Engineer: The target is a DUF3806 domain-containing protein from Actinomyces, possibly a single domain of it: MARKDEAQPSECGASAPQISPLNEAETAWIDMLVSQADQAGLMTSPAALQEFLVAERAAWSSVAPEEREDPNPTVSMIGAALGQMLVNQCGLSWALVTDEYGTDAAVVGDPGQITLFPINAVAKRWTGQSEGDLADYVEGARRAIERRRRAEATA

The starting design is a 90-residue minibinder: MFDFSYSFLDFDDLDGNGFAYRADGYRFALYRDGDRYRVQVFDDDDDDDRFAFFQYSLSSLSDAKRTLRYLIEIFDADIYSSSALFGLFN

Computed backbone of the complex, before any changes:
Amino acid sequence: MARKDEAQPSECGASAPQISPLNEAETAWIDMLVSQADQAGLMTSPAALQEFLVAERAAWSSVAPEEREDPNPTVSMIGAALGQMLVNQCGLSWALVTDEYGTDAAVVGDPGQITLFPINAVAKRWTGQSEGDLADYVEGARRAIERRRRAEATA
Amino acid sequence: MFDFSYSFLDFDDLDGNGFAYRADGYRFALYRDGDRYRVQVFDDDDDDDRFAFFQYSLSSLSDAKRTLRYLIEIFDADIYSSSALFGLFN
Repeated sequence: MARKDEAQPSECGASAPQISPLNEAETAWIDMLVSQADQAGLMTSPAALQEFLVAERAAWSSVAPEEREDPNPTVSMIGAALGQMLVNQCGLSWALVTDEYGTDAAVVGDPGQITLFPINAVAKRWTGQSEGDLADYVEGARRAIERRRRAEATA
Repeated sequence: MFDFSYSFLDFDDLDGNGFAYRADGYRFALYRDGDRYRVQVFDDDDDDDRFAFFQYSLSSLSDAKRTLRYLIEIFDADIYSSSALFGLFN
């Protein structure tokens, strides 16, 4: 059965978002961000990462809007650290997830094609779109993943 | 993609509307995504946000419903007071 509409990505029914491994440059980028976070002592706990997020956002917002530096390097570093904690604590792996809106870094795992977007999670906390503590984020993720894995093991 | 205006009683509607539930800072969704079922948790109230806090892509509806129940239980302790959700999962 042929797919006549493959050139129209808005069509439903083809497949889930595409998950692919990081290439060499993307791996190096994540590794650099994690190394920066580690050198700053931020890889010790989610609580340390949360304290840093709060402090950096407060410092950034204390400056007039037209004088604020681009927050994306800081958001990316915190997000990469958060993602690496999920990799280490929950047995996930870095990947790219591509959909009709673009490609984003994620941490993924099994069973159930688990997918989380840690850089975007930090971005939402930077803008105030989300208010949850990063320690609660990691704990919630750990509990959900372990419960799913336990259920699969007993099936 | 998901329709957060519908109640969680719409589990049997698989026309892409799915199920949406809102609780204190979290949104939950289950919907058909091609031949799979996507289950999502969002940690904001922004209907335009496409980046789920958690998501799964699962091959069966019953597994997706069970998974959604576990996520709601983890993130919304008040859910068991809802008689509508109790009927759906029990």

Where does it sit?

Analyst: Its fourth strand pairs with the target's backbone at G112 and T115. The loop before that strand meets target D99, D104, K124 and R125, while its second helix lies against the target helix bearing R147 and R148. All structures and binding effects here are model predictions, untested by experiment.

Engineer: One candidate combines D43->Y, D44->G, I74->E and F75->A. In the binder's loop, D43 forms salt bridges with target K124 and R125, and D44 with K124. On its helix, I74 contacts target R143 and A144, and F75 covers G140. What happens?

Analyst: It is predicted to impair binding severely, and no reliable pose emerges. Charge pairing and hydrophobic packing are removed together, so either could be responsible.

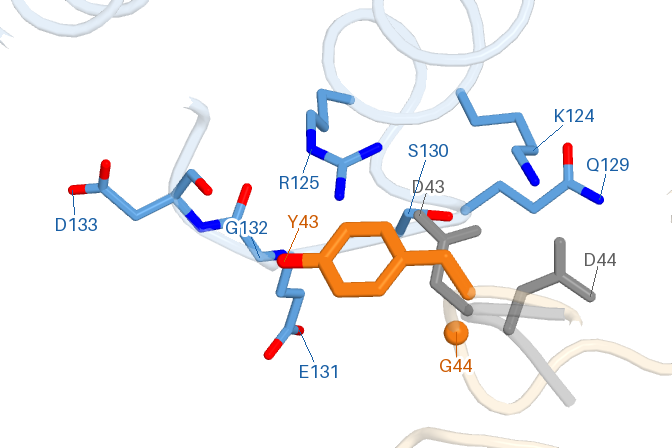
D43->Y and D44->G overlaid on the earlier pose near target K124, R125 and Q129, with old side chains gray, new ones orange and target residues blue. Only one of the repeated predictions is pictured each time, with dashes for its possible hydrogen bonds; the discussion ignores those that don't recur across predictions.

Engineer: What about R50->D alone? This loop arginine pairs with target D99 and D104 and rests against Y101.

Analyst: Predicted binding is greatly impaired, with no dependable placement. An aspartate facing an acidic patch probably turns attraction into repulsion.

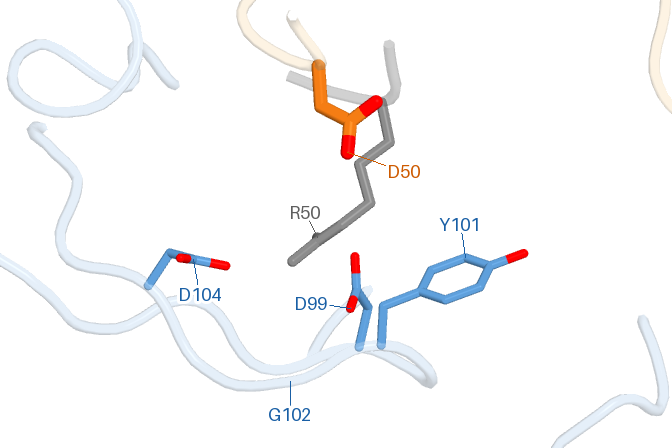
R50->D overlaid on the earlier pose beside target D99, Y101 and D104.

Engineer: Take D43->W, D49->Q, Q55->V and R66->E. Both aspartates pair with target K124, strand residue Q55 lies along target T115, and helix residue R66 sits near the like-charged target R148.

Analyst: The set is predicted to impair binding sharply, leaving the pose uncertain. Losing the loop's acids may outweigh any relief of repulsion near R148.

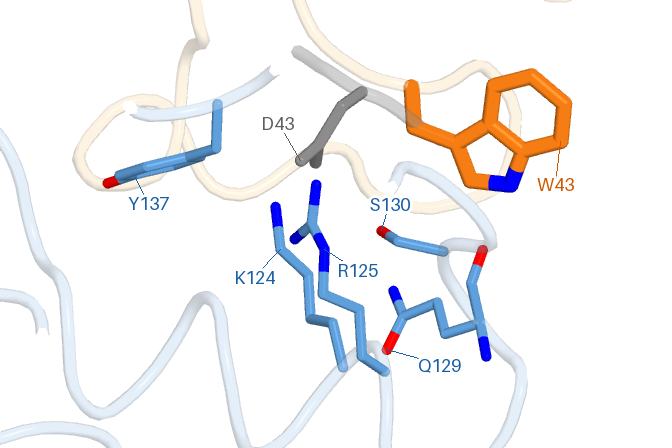
D43->W overlaid on the earlier pose near target K124, R125 and S130.

Engineer: And D44->E, Q55->E, Y70->N and F75->Y? The old side chains meet target K124, T115, R147 and G140, respectively.

Analyst: The model predicts heavily impaired binding and cannot place the binder reliably. No single substitution can be blamed.

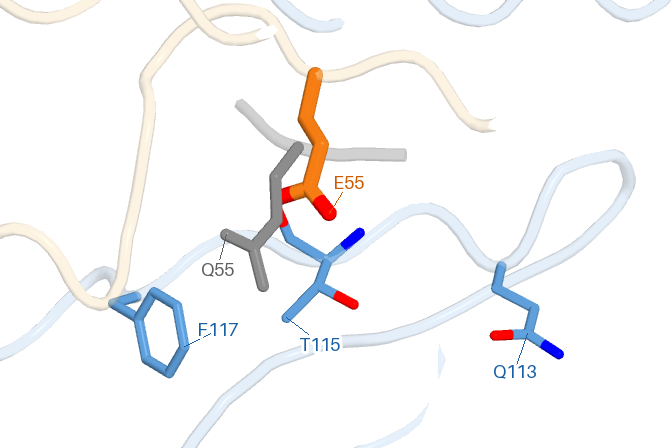
Q55->E overlaid on the earlier pose near target Q113, T115 and F117.

Engineer: How does A52->L fare? That loop alanine only grazes target F117.

Analyst: It is predicted to impair binding badly, with no trustworthy pose. The light contact doesn't explain this, though leucine may crowd the loop.

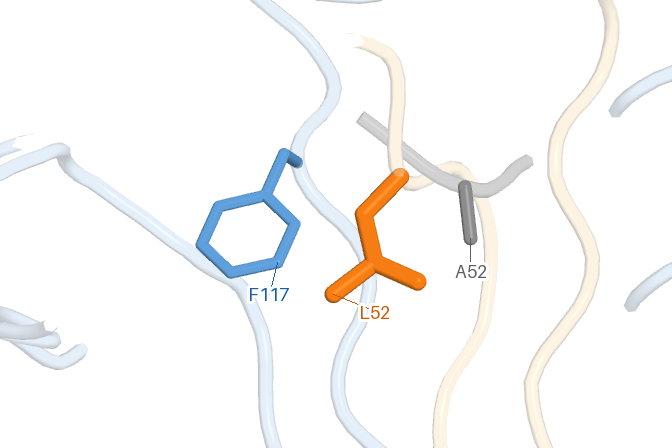
A52->L beside target F117.

Engineer: Consider D33->E, Y56->F, Y70->D and F75->Y. On the second strand, D33 brushes target S15, A16 and P17. Strand residue Y56 contacts target G112, I114 and R148, while Y70 lies against R147 and F75 against G140.

Analyst: Together they are predicted to improve binding, making this the best design so far. D70 adds a salt bridge to target R147, and Y75 hydrogen-bonds to the backbone of target A141. F56 keeps I114 and R148, and E33 stays peripheral. The helix's new polar bonds plausibly outweigh those lost to target Q113 and Q129, but no substitution is isolated.

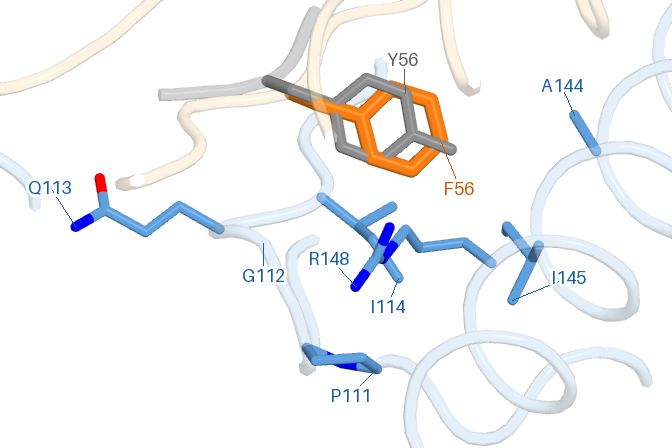
Y56->F near target G112, I114 and R148.

Engineer: From there, what about R36->S, D49->T, Q55->L and E73->W? Strand residue R36 skims target Q113, and Q55 follows T115. D49 pairs with target K124, and helix residue E73 with R147.

Analyst: Binding is predicted to be strongly impaired, and the model settles on no pose. Removing salt bridges at both ends of the site is a possible cause.

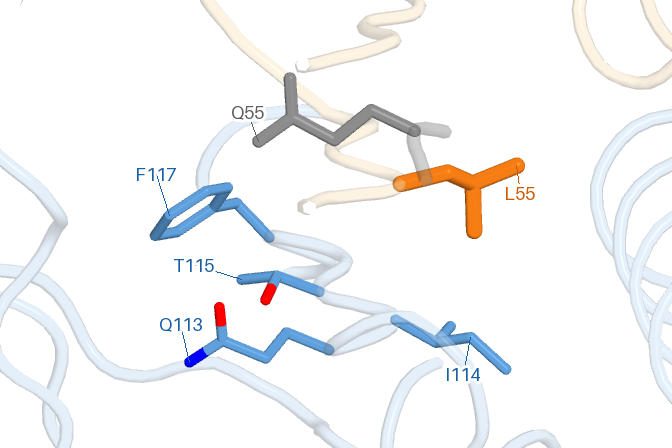
Q55->L near target Q113, T115 and F117.

Engineer: Suppose we take A52->R, S57->R, E73->L and I74->M. A52 grazes target F117, and strand residue S57 bonds to the backbone of target G112. E73 pairs with target R147, and I74 nestles among G140, R143, A144 and R147.

Analyst: That is predicted to impair binding drastically, without a credible pose. It adds positive charge and removes an acid near a largely basic site, which may contribute, as may the extra bulk at binder position 52.

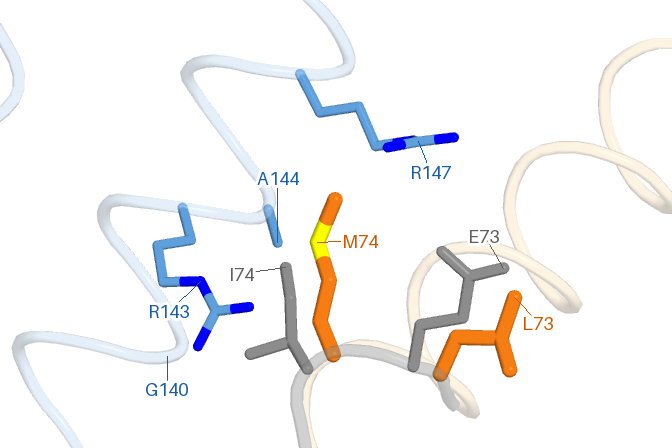
I74->M and E73->L near target G140, R143, A144 and R147.

Engineer: What does D43->V do alone? Besides pairing with target K124 and R125, the aspartate hydrogen-bonds to S130.

Analyst: This alone is predicted to impair binding greatly, and no reliable pose remains. Valine offers neither charge nor side-chain hydrogen bonds, suggesting that the carboxylate anchors the loop.

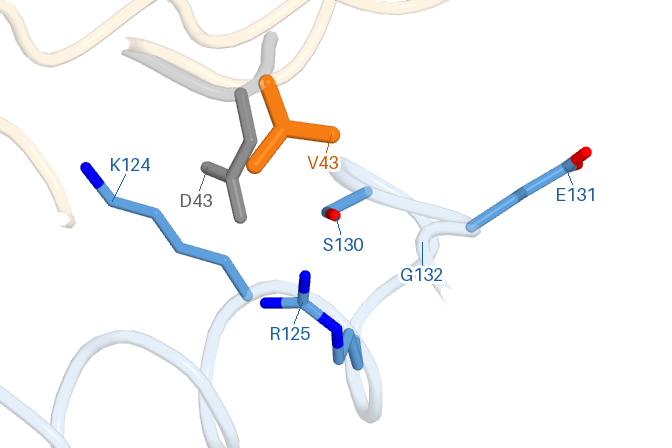
D43->V near target K124, R125 and S130.

Engineer: And F56->L, where the ring lies against target I114 and R148?

Analyst: Predicted binding is essentially unchanged, so F56 stays. Leucine reaches the same residues, which suggests that nonpolar bulk suffices without aromaticity.

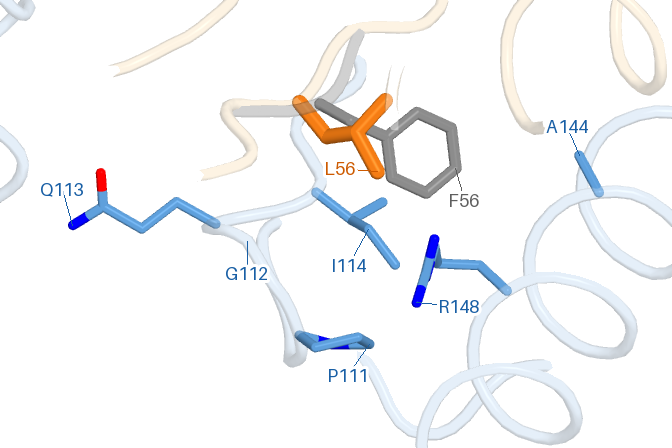
F56->L beside target I114 and R148.

Engineer: Another candidate has R36->E, R50->Y, Q55->N and S57->V. R36 skims target Q113, R50 pairs with D99 and D104, and Q55 and S57 bond to the target's backbone at T115 and G112.

Analyst: The prediction is severely impaired binding, in a different pose. Y50 lands on target S15 and A16, and N55 takes over the backbone bond to G112. V57 brushes target R148 and A151, while E36 has no consistent partner. Losing R50's charge may let the strand slip.

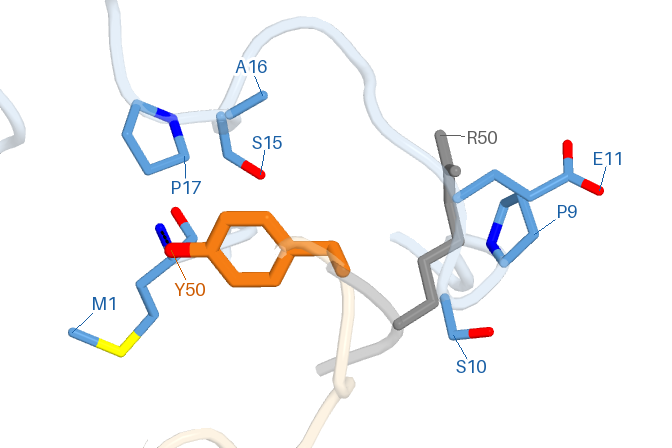
R50->Y near target S15, A16 and P17, with the old binder overlaid on the new pose.

Engineer: What about just R36->L, given its faint contact with target Q113?

Analyst: It is predicted to impair binding. Leucine still skims Q113, but binder R50 loses its salt bridges to target D99 and D104. The effect may be indirect, by a route the contacts don't reveal.

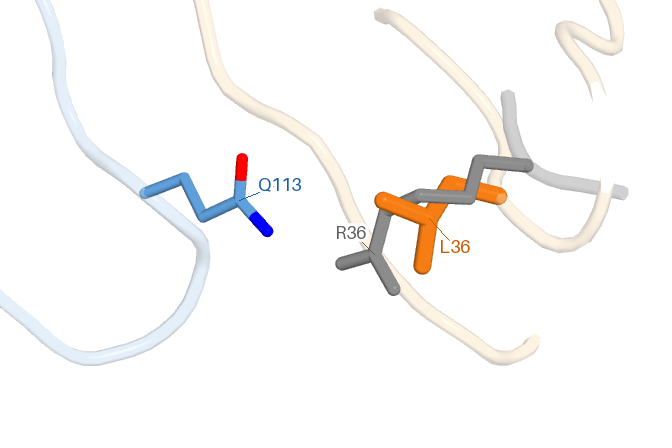
R36->L beside target Q113.

Engineer: At the start of the fourth strand, F53 rests on target Y137 and hydrogen-bonds to it through its backbone. What follows from F53->A?

Analyst: Binding is predicted to improve, and this becomes the best design so far. The backbone bond survives, while binder F54 gains target I114 and binder F56 gains G112. Removing the ring may let the strand settle more snugly.

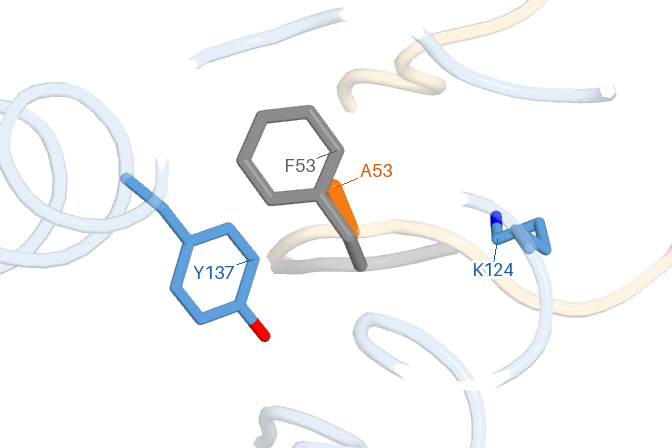
F53->A near target K124 and Y137.

Engineer: Now A53->F, F56->Y, D70->Y and Y75->F, all restoring starting residues. A53 bonds to target Y137, F56 contacts G112, I114 and R148, D70 pairs with R147, and Y75 bonds to A141.

Analyst: The reversal is predicted to impair binding substantially. Y56 gains a hydrogen bond to target A144's backbone, but the bonds from binder positions 53, 70 and 75 disappear. E33 is retained, so it seems insufficient to explain the earlier gain.

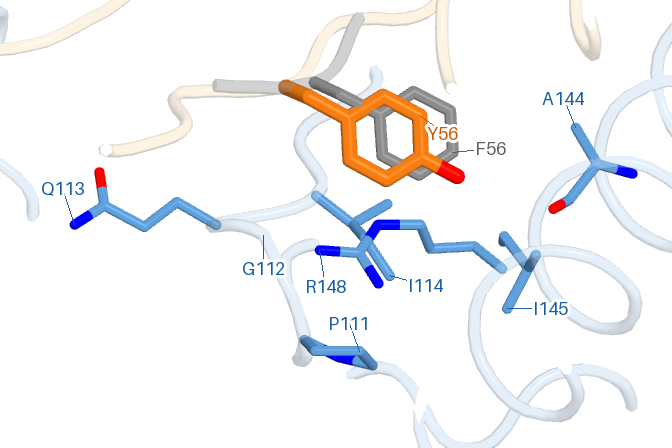
F56->Y near target I114, A144 and R148.

Engineer: How about A53->I, where alanine offers only that backbone bond to target Y137?

Analyst: Isoleucine is predicted to impair binding. It keeps the bond, contacts target A121, K124 and Y137, and pairs with F117's backbone. However, binder F51 loses its packing against target D104 and F117, and D44 loses a hydrogen bond to Q129. Bulk here may displace neighbors, consistent with alanine also outperforming phenylalanine.

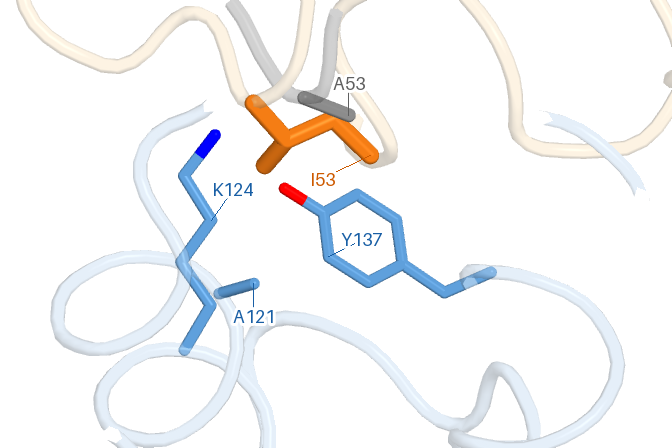
A53->I among target A121, K124 and Y137.

Engineer: Consider D43->S, F51->W, F54->N and F56->W. D43 pairs with target K124 and R125, and loop residue F51 contacts D104, F117 and N120. Strand residue F54 sits among target I114, L116, A144 and I145, with F56 against G112, I114 and R148.

Analyst: These are predicted to impair binding profoundly, with no convincing pose. Losing D43 could suffice, though the larger rings and a polar asparagine in a hydrophobic pocket may also hurt.

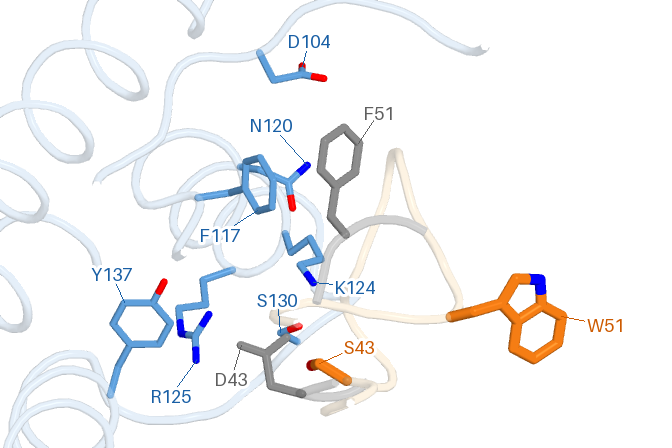
F51->W and D43->S overlaid on the earlier pose near target F117, N120, K124 and R125.

Engineer: And F54->I alone, in that pocket of target I114, L116, A144 and I145?

Analyst: The model predicts improved binding, so it is kept. I54 trades target A144 for A141 and retains the others. Binder L58 and T67 gain contacts with target R148, although D63's salt bridge to it and A53's bond to Y137 are lost. Isoleucine favors strands and may fit the pocket better.

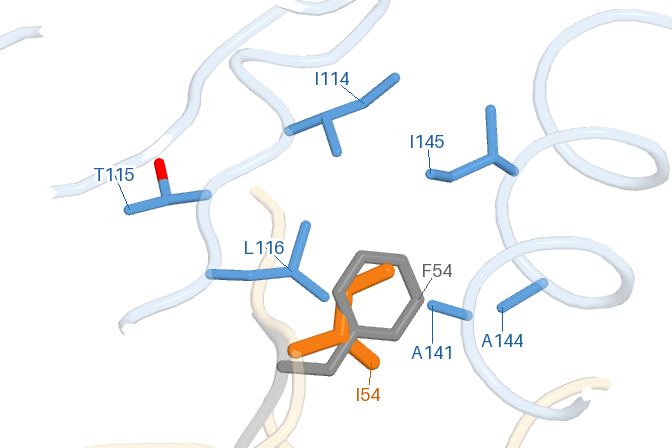
F54->I among target I114, L116, A141 and I145.

Engineer: Which design is best overall?

Analyst: The one carrying D33->E, F53->A, F54->I, Y56->F, Y70->D and F75->Y. It has a confidently modelled interface and is predicted to bind far better than the start: MFDFSYSFLDFDDLDGNGFAYRADGYRFALYREGDRYRVQVFDDDDDDDRFAAIQFSLSSLSDAKRTLRDLIEIYDADIYSSSALFGLFN

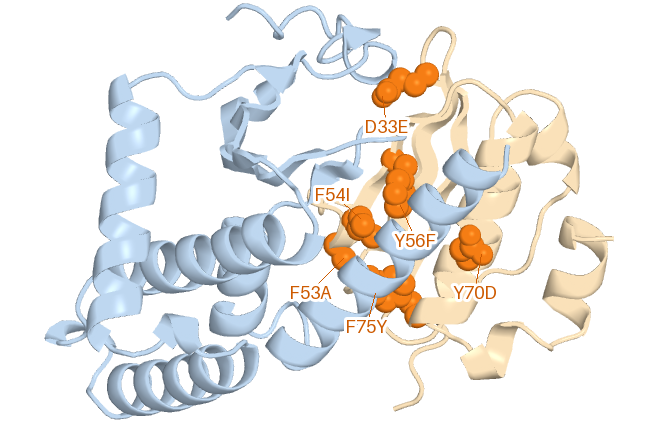
The final complex, with the target pale blue, the binder pale orange and side chains that differ from the start as orange spheres.

Engineer: What does this target want from a binder?

Analyst: The predictions favor a paired strand with matching charges on either side. In the binder's loop, they favor acidic D43 facing target K124 and R125, and basic R50 facing target D99 and D104. The neighboring D44, D49 and F51 also hold contacts, though none is changed alone.

Along the binder's strand, they favor backbone pairing at 55 and 57, alanine at 53, isoleucine at 54 in the hydrophobic pocket, and phenylalanine or leucine at 56. On its helix, they favor acids at 70 and 73 facing target R147, nonpolar I74, and Y75 bonding to the target's backbone, although that evidence comes from combined substitutions.

They argue against removing the charge at binder position 43 or 50, adding bulk at 52 or 53, and putting leucine in place of R36, however slight its contact looks.